The binder covers a largely helical surface of a DUF4258 domain-containing protein, along with an adjoining loop and a bit of strand. The patch mixes aliphatic and aromatic side chains with charged and polar ones.

Target sequence: MDFSSIDFRLHAVQRMYERGITTVDVKEVMKNGKIIEQYLDDKPFPSYLISGFINEKSLHIVVAIDNKTKKAIIITVYEPDPKLWQAGFEKRR

The binder is a 117-residue nanobody (VHH), which starts as: QVQLQESGGGLVQAGGSLRLSCKASGITLSTYDTTWYRQAPGKERELVALILDGILQMTVDSVKGRFTISRDNVQNTVYLEMNNLKPEDTAVYYCNARRISTLEDYWGQGTQVTVSS

Computed backbone of the complex, before any changes:
Amino acid sequence: MDFSSIDFRLHAVQRMYERGITTVDVKEVMKNGKIIEQYLDDKPFPSYLISGFINEKSLHIVVAIDNKTKKAIIITVYEPDPKLWQAGFEKRR
Amino acid sequence: QVQLQESGGGLVQAGGSLRLSCKASGITLSTYDTTWYRQAPGKERELVALILDGILQMTVDSVKGRFTISRDNVQNTVYLEMNNLKPEDTAVYYCNARRISTLEDYWGQGTQVTVSS
């Protein structure tokens, strides 16, 4: 992914606040995480599901990329549910 | 000893404006998540606006475009600028400073905002 700035949607900020996830945590996963799903037909911009770890906590980020402005828009952030994701949190059950 | 002191509440007519202040002592607000909550009579306390991680400013949809949160690091004070006030904004407004990494959670005493029709 190619981006030069990060914006946050309200829903993402609320989830970060509720779970004690910092902007540093999000930036770390955006830099070093793995794209595990791609939604290239999403409107208005293509979006991606990124999986990474902060310490031992697994984190998923849904991000849209405005390729013209190189803006990453954080749509939501969550800890993946082990009932829905296989171990490692990269594949759905 | 940590204190958060809210001020700036009062009675205002619908369409009016108020600016709430929350001055902190005993902590440096820029290292905390700072939040404004409100509680109307008979309702649960609800989030209104926050500054996450000292830098990311957000407001909830019901007040978006009308309320703005900001912080003055020199004054160690968080503000809530409230414009185009409506009767449904009537509540006690509380300031909160929280830092999960240190398990700190501080609340102010609240300031009453009353918006008359």

All structures and binding outcomes described here come from computation, and none from experiment. Each variant is made from the best design so far, called the parent, and compared with it. Mutations are always in the binder, whose variable loops are CDR1, CDR2 and CDR3.

## Variant 1: positions 50 and 98

This variant pairs p.Leu50Thr in CDR2 with p.Arg98Tyr in CDR3. The starting design has no reliable placement on the target, so neither old residue has assignable contacts. Predicted binding is reduced, and the parent stays. The variant cannot be placed reliably either, leaving the drop unexplained.

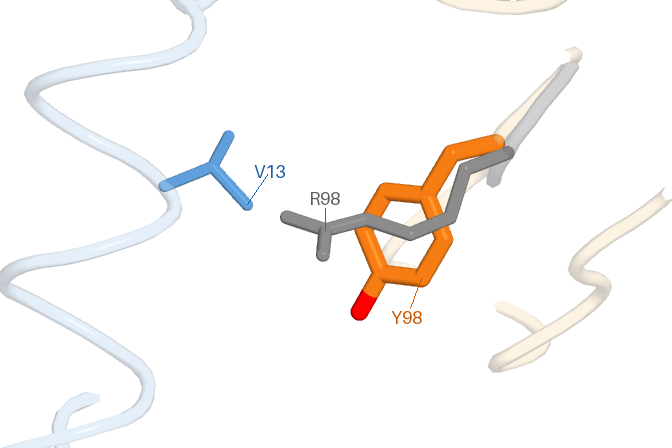
Close-up of p.Arg98Tyr near target Val13, with the old binder laid onto the new pose (old side chain gray, new one orange, target residues blue). Each close-up shows one of several predicted models, with close polar atoms joined by dashes; some don't hold up in repeat predictions, and the text doesn't count them.

## Variant 2: positions 53 and 100

Here p.Asp53Phe replaces a CDR2 acid with an aromatic ring, and p.Ile100Lys puts a positive charge in CDR3. The old contacts are again unknown. Predicted affinity is lower, and both mutations are dropped. There is still no dependable structure to suggest why.

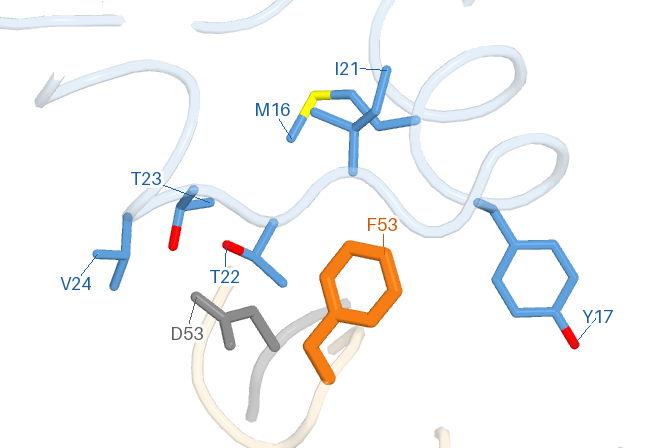
The p.Asp53Phe site beside target Met16, Tyr17 and Ile21 to Val24.

## Variant 3: positions 34 and 100

The mutations are p.Thr34Ser in CDR1 and p.Ile100Pro, at positions with no established contacts. Predicted binding is greatly improved, and this becomes the parent.

The binder now takes a definite position, with Pro100 against target Gly20 and Ser34 making no lasting contact. Proline may stiffen CDR3 and fit against glycine's exposed backbone, while serine could act indirectly. Their contributions cannot be separated here.

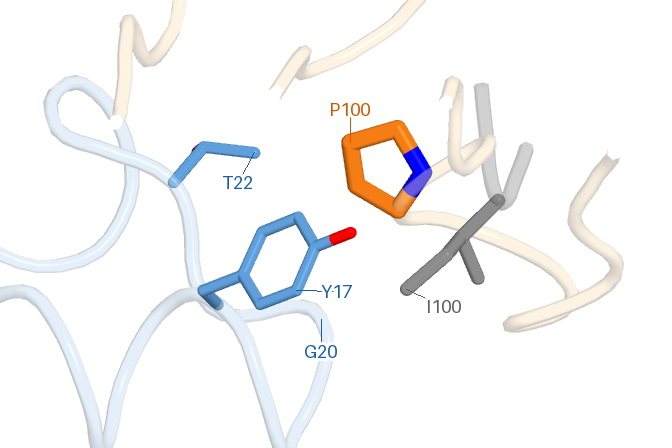
The p.Ile100Pro site with target Tyr17, Gly20 and Thr22.

## Variant 4: position 58

In CDR2, p.Met58Ile replaces a flexible side chain that lies against target Arg9, Leu10 and Val13. The change is predicted to destabilize the complex and is not kept. Ile58 retains Leu10 and Val13 but exchanges Arg9 for target Phe8. Its shorter, branched shape may follow this surface less well.

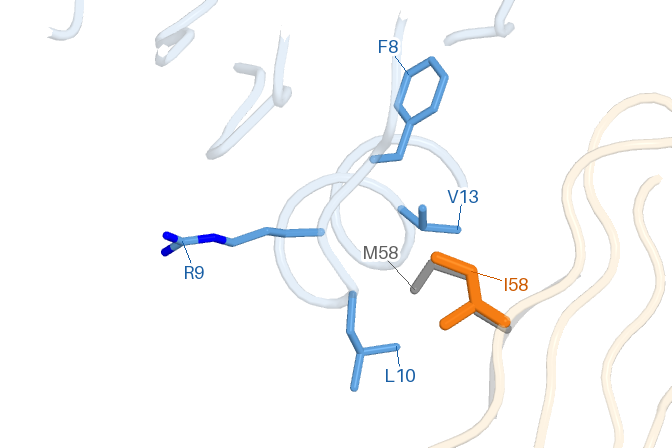
The p.Met58Ile site with target Phe8, Arg9, Leu10 and Val13.

## Variant 5: position 100

With p.Pro100Glu, an acid replaces the ring resting on target Gly20. Predicted affinity is much lower, so proline stays. The binder no longer has a well-defined position. A carboxylate may be poorly suited to lying against the target loop's backbone, where it would have to shed water.

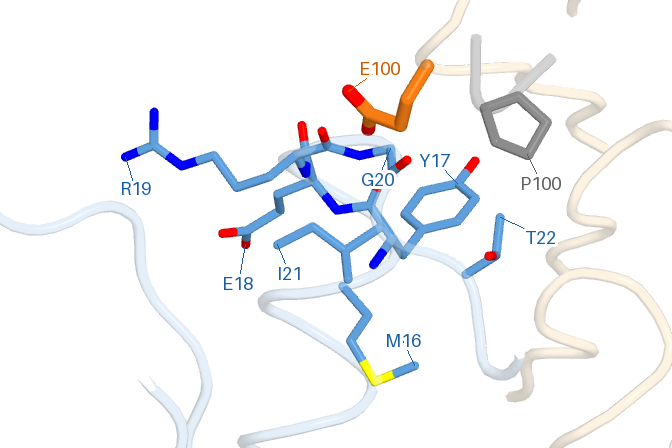
The p.Pro100Glu variant laid onto the earlier design's pose, with target Met16 to Thr22.

## Variant 6: positions 56 and 58

Both p.Leu56Tyr and p.Met58Glu fall in CDR2. Leu56 touches target Phe8, Val13 and Thr23, while Met58 covers target Arg9, Leu10 and Val13. Predicted binding is sharply reduced, and the parent stands. The new contacts are uncertain. Extra bulk, a charge on a mostly hydrophobic patch, or both could be responsible.

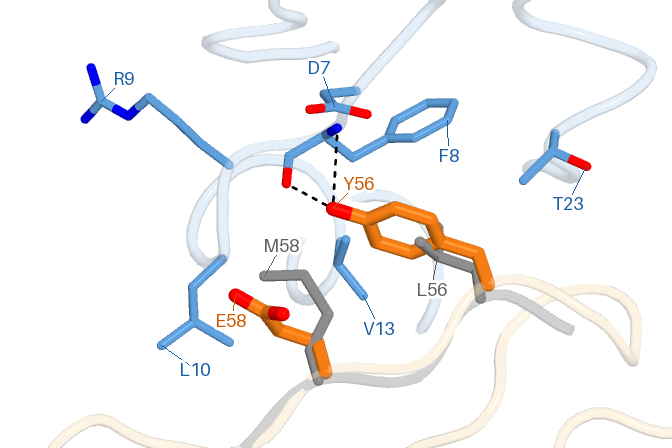
The p.Leu56Tyr and p.Met58Glu sites with target Asp7 to Leu10, Val13 and Thr23.

## Variant 7: positions 33, 58 and 100

This variant combines p.Asp33Asn in CDR1, p.Met58Pro and p.Pro100Ile. On the target, Tyr17 meets binder Asp33; Arg9, Leu10 and Val13 meet Met58; and Gly20 meets Pro100. Predicted binding is essentially unchanged, and the parent is retained.

Asn33 keeps Tyr17, Pro58 loses Arg9, and Ile100 only grazes target Gly20 and Thr22. Binder Asp53 gains contact with Thr22. Gains and losses may cancel. Because the binder stays in place with isoleucine restored, Pro100 appears dispensable for docking in this background.

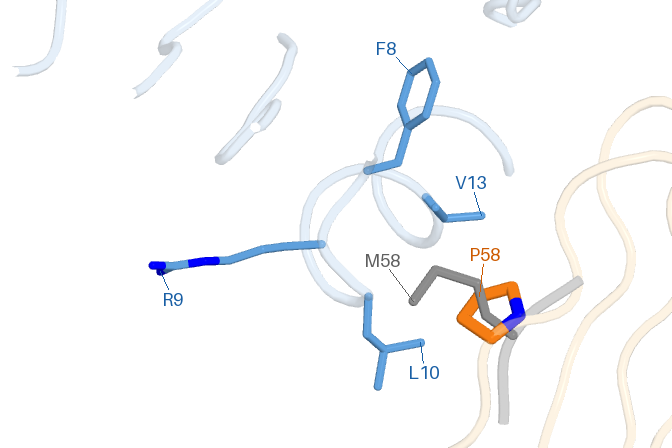
The p.Met58Pro site with target Phe8, Arg9, Leu10 and Val13.

## Variant 8: position 33

The mutation p.Asp33Glu lengthens the acid touching target Tyr17 by one methylene. It is predicted to destabilize the complex severely and is discarded. No trustworthy arrangement remains. Since the charge is the same, the likely problem is the extra length, or where it puts that charge.

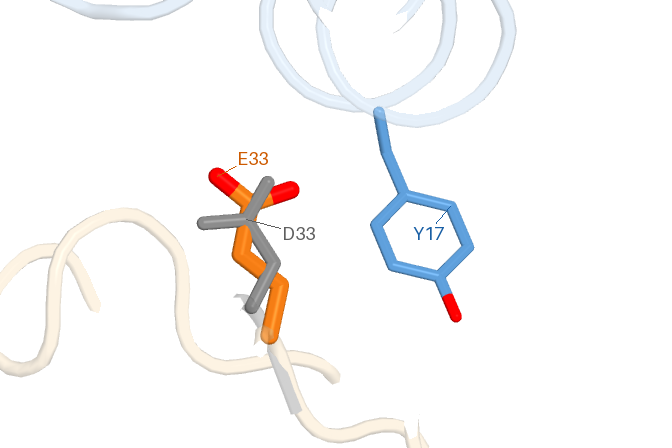
The p.Asp33Glu site beside target Tyr17.

## Variant 9: positions 52 and 53

Adjacent CDR2 residues change through p.Leu52Ile and p.Asp53Asn. Leu52 sits against target Val13, Met16 and Tyr17. Asp53 touches target Thr23 and hydrogen-bonds to its side chain and backbone. Predicted affinity is far lower, and neither mutation is kept.

The binder's placement becomes unreliable. Moving leucine's branch toward the backbone could spoil its fit, and neutralizing the acid could weaken the hydrogen bonds.

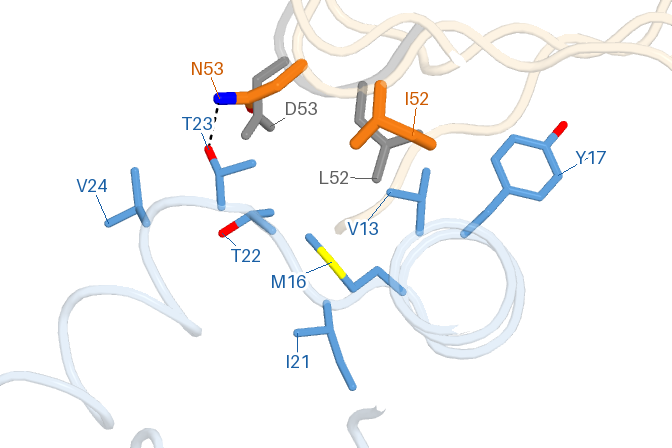
The p.Leu52Ile and p.Asp53Asn sites with target Val13, Met16, Tyr17 and Ile21 to Val24.

## Variant 10: position 33

Now p.Asp33Asn comes alone, turning the acid against target Tyr17 into an amide of similar size. Predicted binding is improved, making this the new parent.

Asn33 still touches Tyr17. Binder Asp53 gains target Thr22, while binder Leu50 and Leu56 lose target Tyr17 and Val13, respectively. A short, neutral group plausibly suits the aromatic ring better than either acid. The result also suggests that the other mutations in variant 7 together offset this benefit.

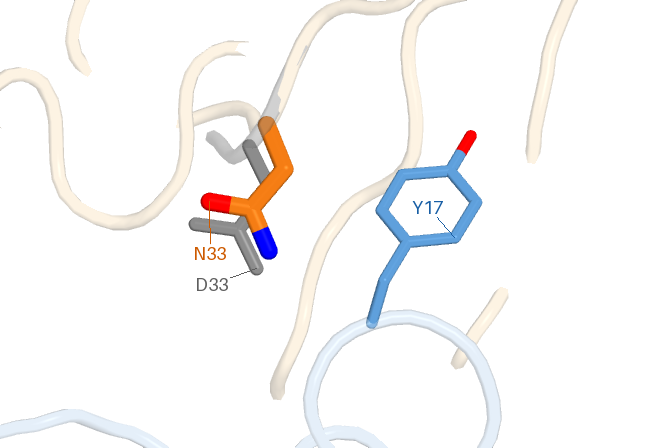
The p.Asp33Asn site beside target Tyr17.

## Variant 11: positions 56, 98 and 103

The mutations are p.Leu56Val, p.Arg98Ala and p.Leu103Gln. Leu56 contacts target Phe8 and Thr23, and in CDR3, Arg98 meets target Tyr17 and Leu103 meets target Arg19. Together they are predicted to destabilize the complex greatly, so the parent remains. The variant has no clear docking position. Shortening two side chains and making another polar probably removes useful packing, though no single mutation can be blamed.

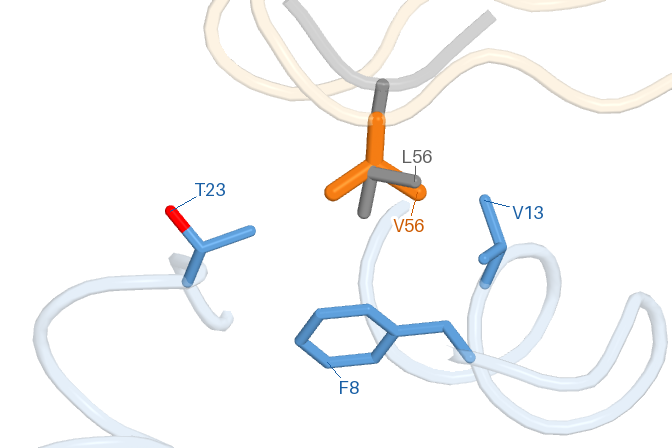
The p.Leu56Val site with target Phe8, Val13 and Thr23.

## Variant 12: position 98

In p.Arg98Phe, an aromatic ring replaces the arginine lying on target Tyr17. Predicted affinity is much lower, and arginine stays. The new contacts cannot be assigned. Arginine offers flexible reach and a positive charge that can interact with a tyrosine ring, and the site may need one or both.

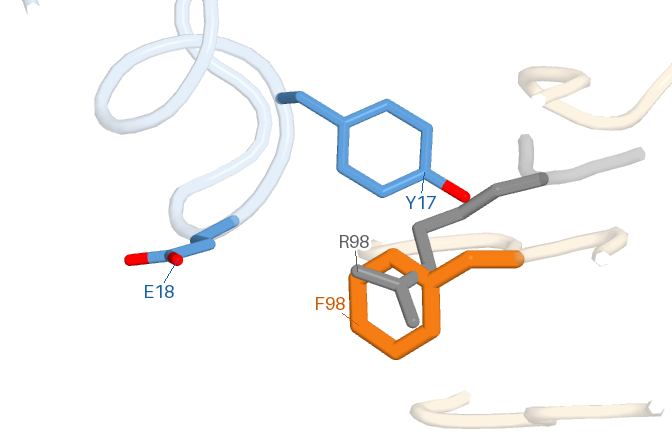
The p.Arg98Phe site with target Tyr17 and Glu18.

## Variant 13: positions 52, 98 and 103

This variant carries p.Leu52Phe, p.Arg98Tyr and p.Leu103Ser. Leu52 touches target Val13, Met16 and Tyr17, Arg98 shares Tyr17, and Leu103 touches target Arg19. Predicted binding is heavily reduced, and all three are dropped. The model gives no dependable placement. An aromatic residue at 98 is suspect after variant 12, but crowding at 52 or lost packing at 103 may contribute.

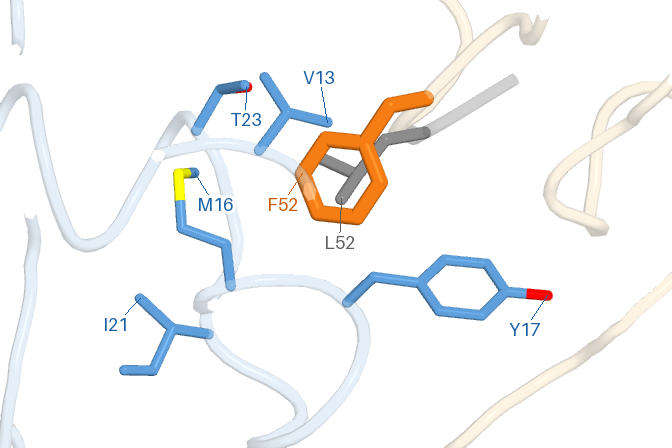
The p.Leu52Phe site with target Val13, Met16, Tyr17, Ile21 and Thr23.

## Variant 14: positions 33, 58 and 103

Here p.Asn33Asp restores the acid by target Tyr17, p.Met58Tyr enlarges the residue on target Arg9, Leu10 and Val13, and p.Leu103Gly removes the side chain on target Arg19. Predicted affinity is far lower, and the parent is kept. The binding geometry becomes uncertain. Reversing variant 10 probably accounts for some of the loss, with the other mutations' shares unknown.

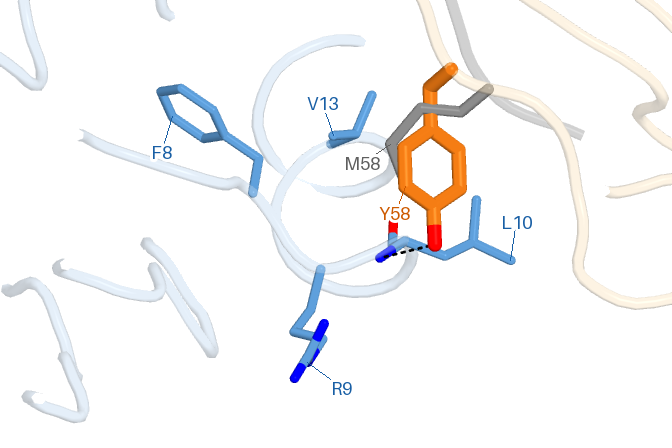
The p.Met58Tyr site with target Phe8, Arg9, Leu10 and Val13.

## Variant 15: position 58

The mutation p.Met58Asn puts a short amide where methionine contacts target Arg9, Leu10 and Val13. Predicted binding is reduced, so it is not carried forward.

Asn58 keeps Leu10 and Val13, loses Arg9 and hydrogen-bonds to the backbone of target Phe8. Binder Leu56 regains Val13. The new bond may not repay the lost packing and the cost of stripping water from an amide.

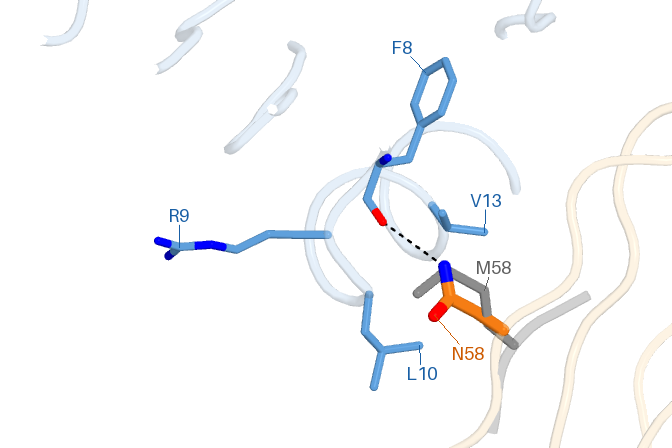
The p.Met58Asn site with target Phe8, Arg9, Leu10 and Val13.

## Variant 16: position 53

On its own, p.Asp53Asn neutralizes a residue that touches target Thr22 and Thr23 and hydrogen-bonds to the latter's side chain and backbone. It is predicted to destabilize the complex, and aspartate stays.

Asn53 retains only the bond to the Thr23 side chain, although binder Leu50 and Leu56 regain target Tyr17 and Val13, respectively. Aspartate probably suits this spot because both its carboxylate oxygens accept hydrogen bonds, whereas asparagine replaces one with a donor.

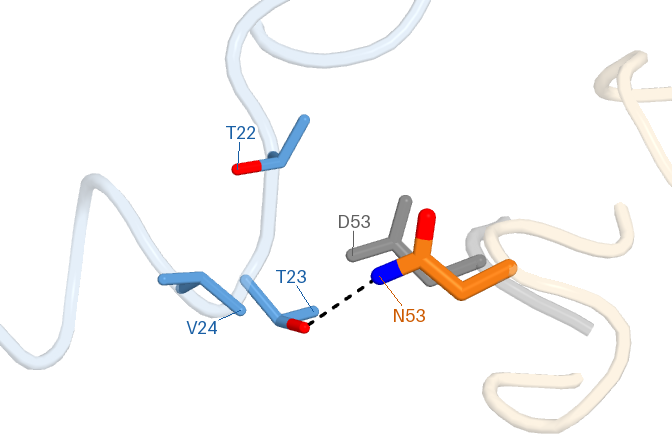
The p.Asp53Asn site with target Thr22, Thr23 and Val24.

## Variant 17: positions 31, 57 and 58

This variant joins p.Thr31Asp in CDR1 with p.Gln57Thr and p.Met58Ser in CDR2. Thr31 and Gln57 have no persistent target contacts, while Met58 lies on target Arg9, Leu10 and Val13. The combination is predicted to stabilize the complex and becomes the parent.

Asp31 and Thr57 also lack persistent contacts, and Ser58 keeps Leu10 and Val13. Binder Leu50 regains target Tyr17, Leu56 regains target Val13, and Asp53 loses target Thr22. A small residue at 58 may let CDR2 settle differently, but the gain could equally come from the other mutations.

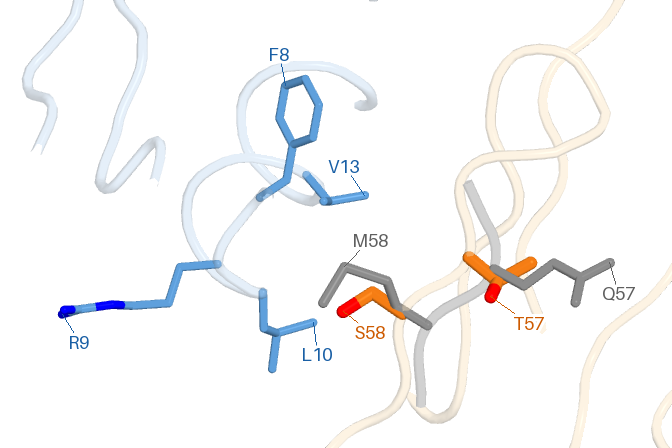
The p.Met58Ser and p.Gln57Thr sites with target Phe8, Arg9, Leu10 and Val13.

## Variant 18: positions 34 and 100

With p.Ser34Trp, a large ring replaces a serine that now just brushes target Tyr17, and p.Pro100Asn changes the residue on target Gly20. Predicted binding is greatly reduced, and the parent stands.

Trp34 finds no consistent target contact, while Asn100 still meets Gly20. Binder Leu50 loses Tyr17 and Ser58 loses target Leu10, though Asp53 gains target Thr22. Tryptophan's bulk or a looser CDR3 may be shifting the interface.

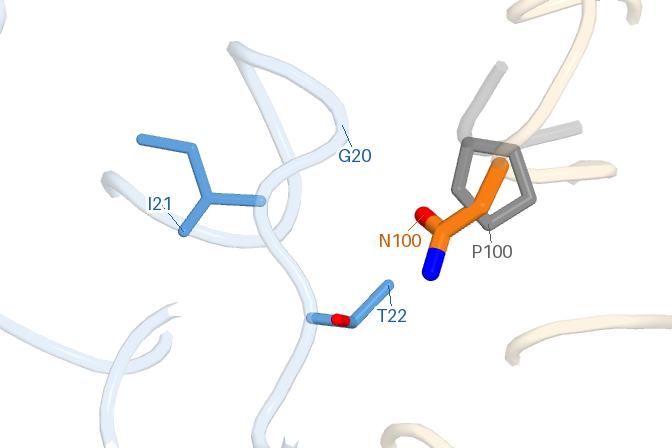
The p.Pro100Asn site with target Gly20, Ile21 and Thr22.

## Variant 19: position 34

The mutation p.Ser34Gln puts a longer polar side chain where serine lightly touches target Tyr17. Predicted affinity is higher, and the mutation is kept. Gln34 also only brushes Tyr17, so the contacts do not explain the gain.

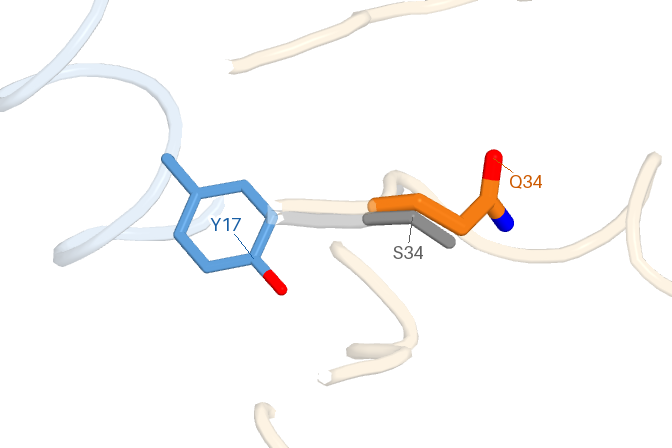
The p.Ser34Gln site beside target Tyr17.

## The resulting design

Variant 19 is the best design overall, with predicted binding greatly improved over the start and a confidently modelled interface. Relative to the starting sequence, it carries p.Thr31Asp, p.Asp33Asn, p.Thr34Gln, p.Gln57Thr, p.Met58Ser and p.Ile100Pro.

Final sequence: QVQLQESGGGLVQAGGSLRLSCKASGITLSDYNQTWYRQAPGKERELVALILDGILTSTVDSVKGRFTISRDNVQNTVYLEMNNLKPEDTAVYYCNARRPSTLEDYWGQGTQVTVSS

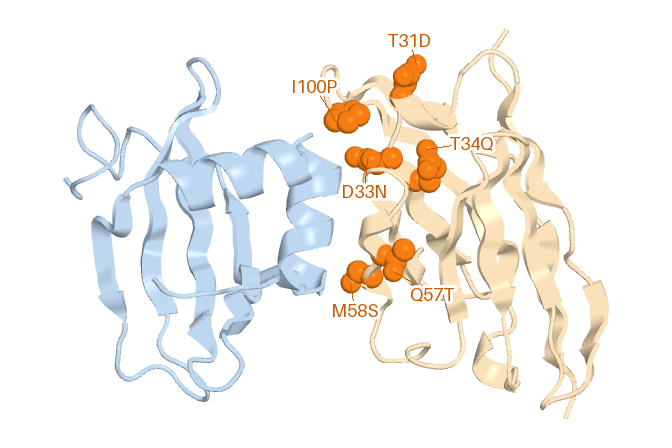
The whole final complex, with the target pale blue, the binder pale orange and side chains that differ from the start as orange spheres.

## What this target wants

The modelled interface centers on target Tyr17. Binder Asn33, Leu50, Leu52 and Arg98 pack around it, and Thr35 and Asn96, neither of which is varied, hydrogen-bond to it. The predictions favor a short, neutral amide at 33 and arginine at 98. At 34 they prefer glutamine to serine, for unclear reasons.

CDR2 covers the target's hydrophobic Phe8, Leu10, Val13 and Met16. The predictions favor keeping binder Leu50, Leu52 and Leu56, although these are changed only in combinations. Position 58 accommodates methionine, or serine alongside Asp31 and Thr57. Framework Leu47 and Val60 add contacts with target Gln14 and Leu10, respectively.

Around the target's loop, the predictions favor aspartate at 53 to accept hydrogen bonds from target Thr23, and nonpolar residues in CDR3: proline at 100 against target Gly20 and Thr22 and, less certainly, leucine at 103 against target Arg19.

The clearest choices to avoid, each lowering predicted affinity on its own, are acids at 33, asparagine at 53, isoleucine or asparagine at 58, phenylalanine at 98 and glutamate at 100.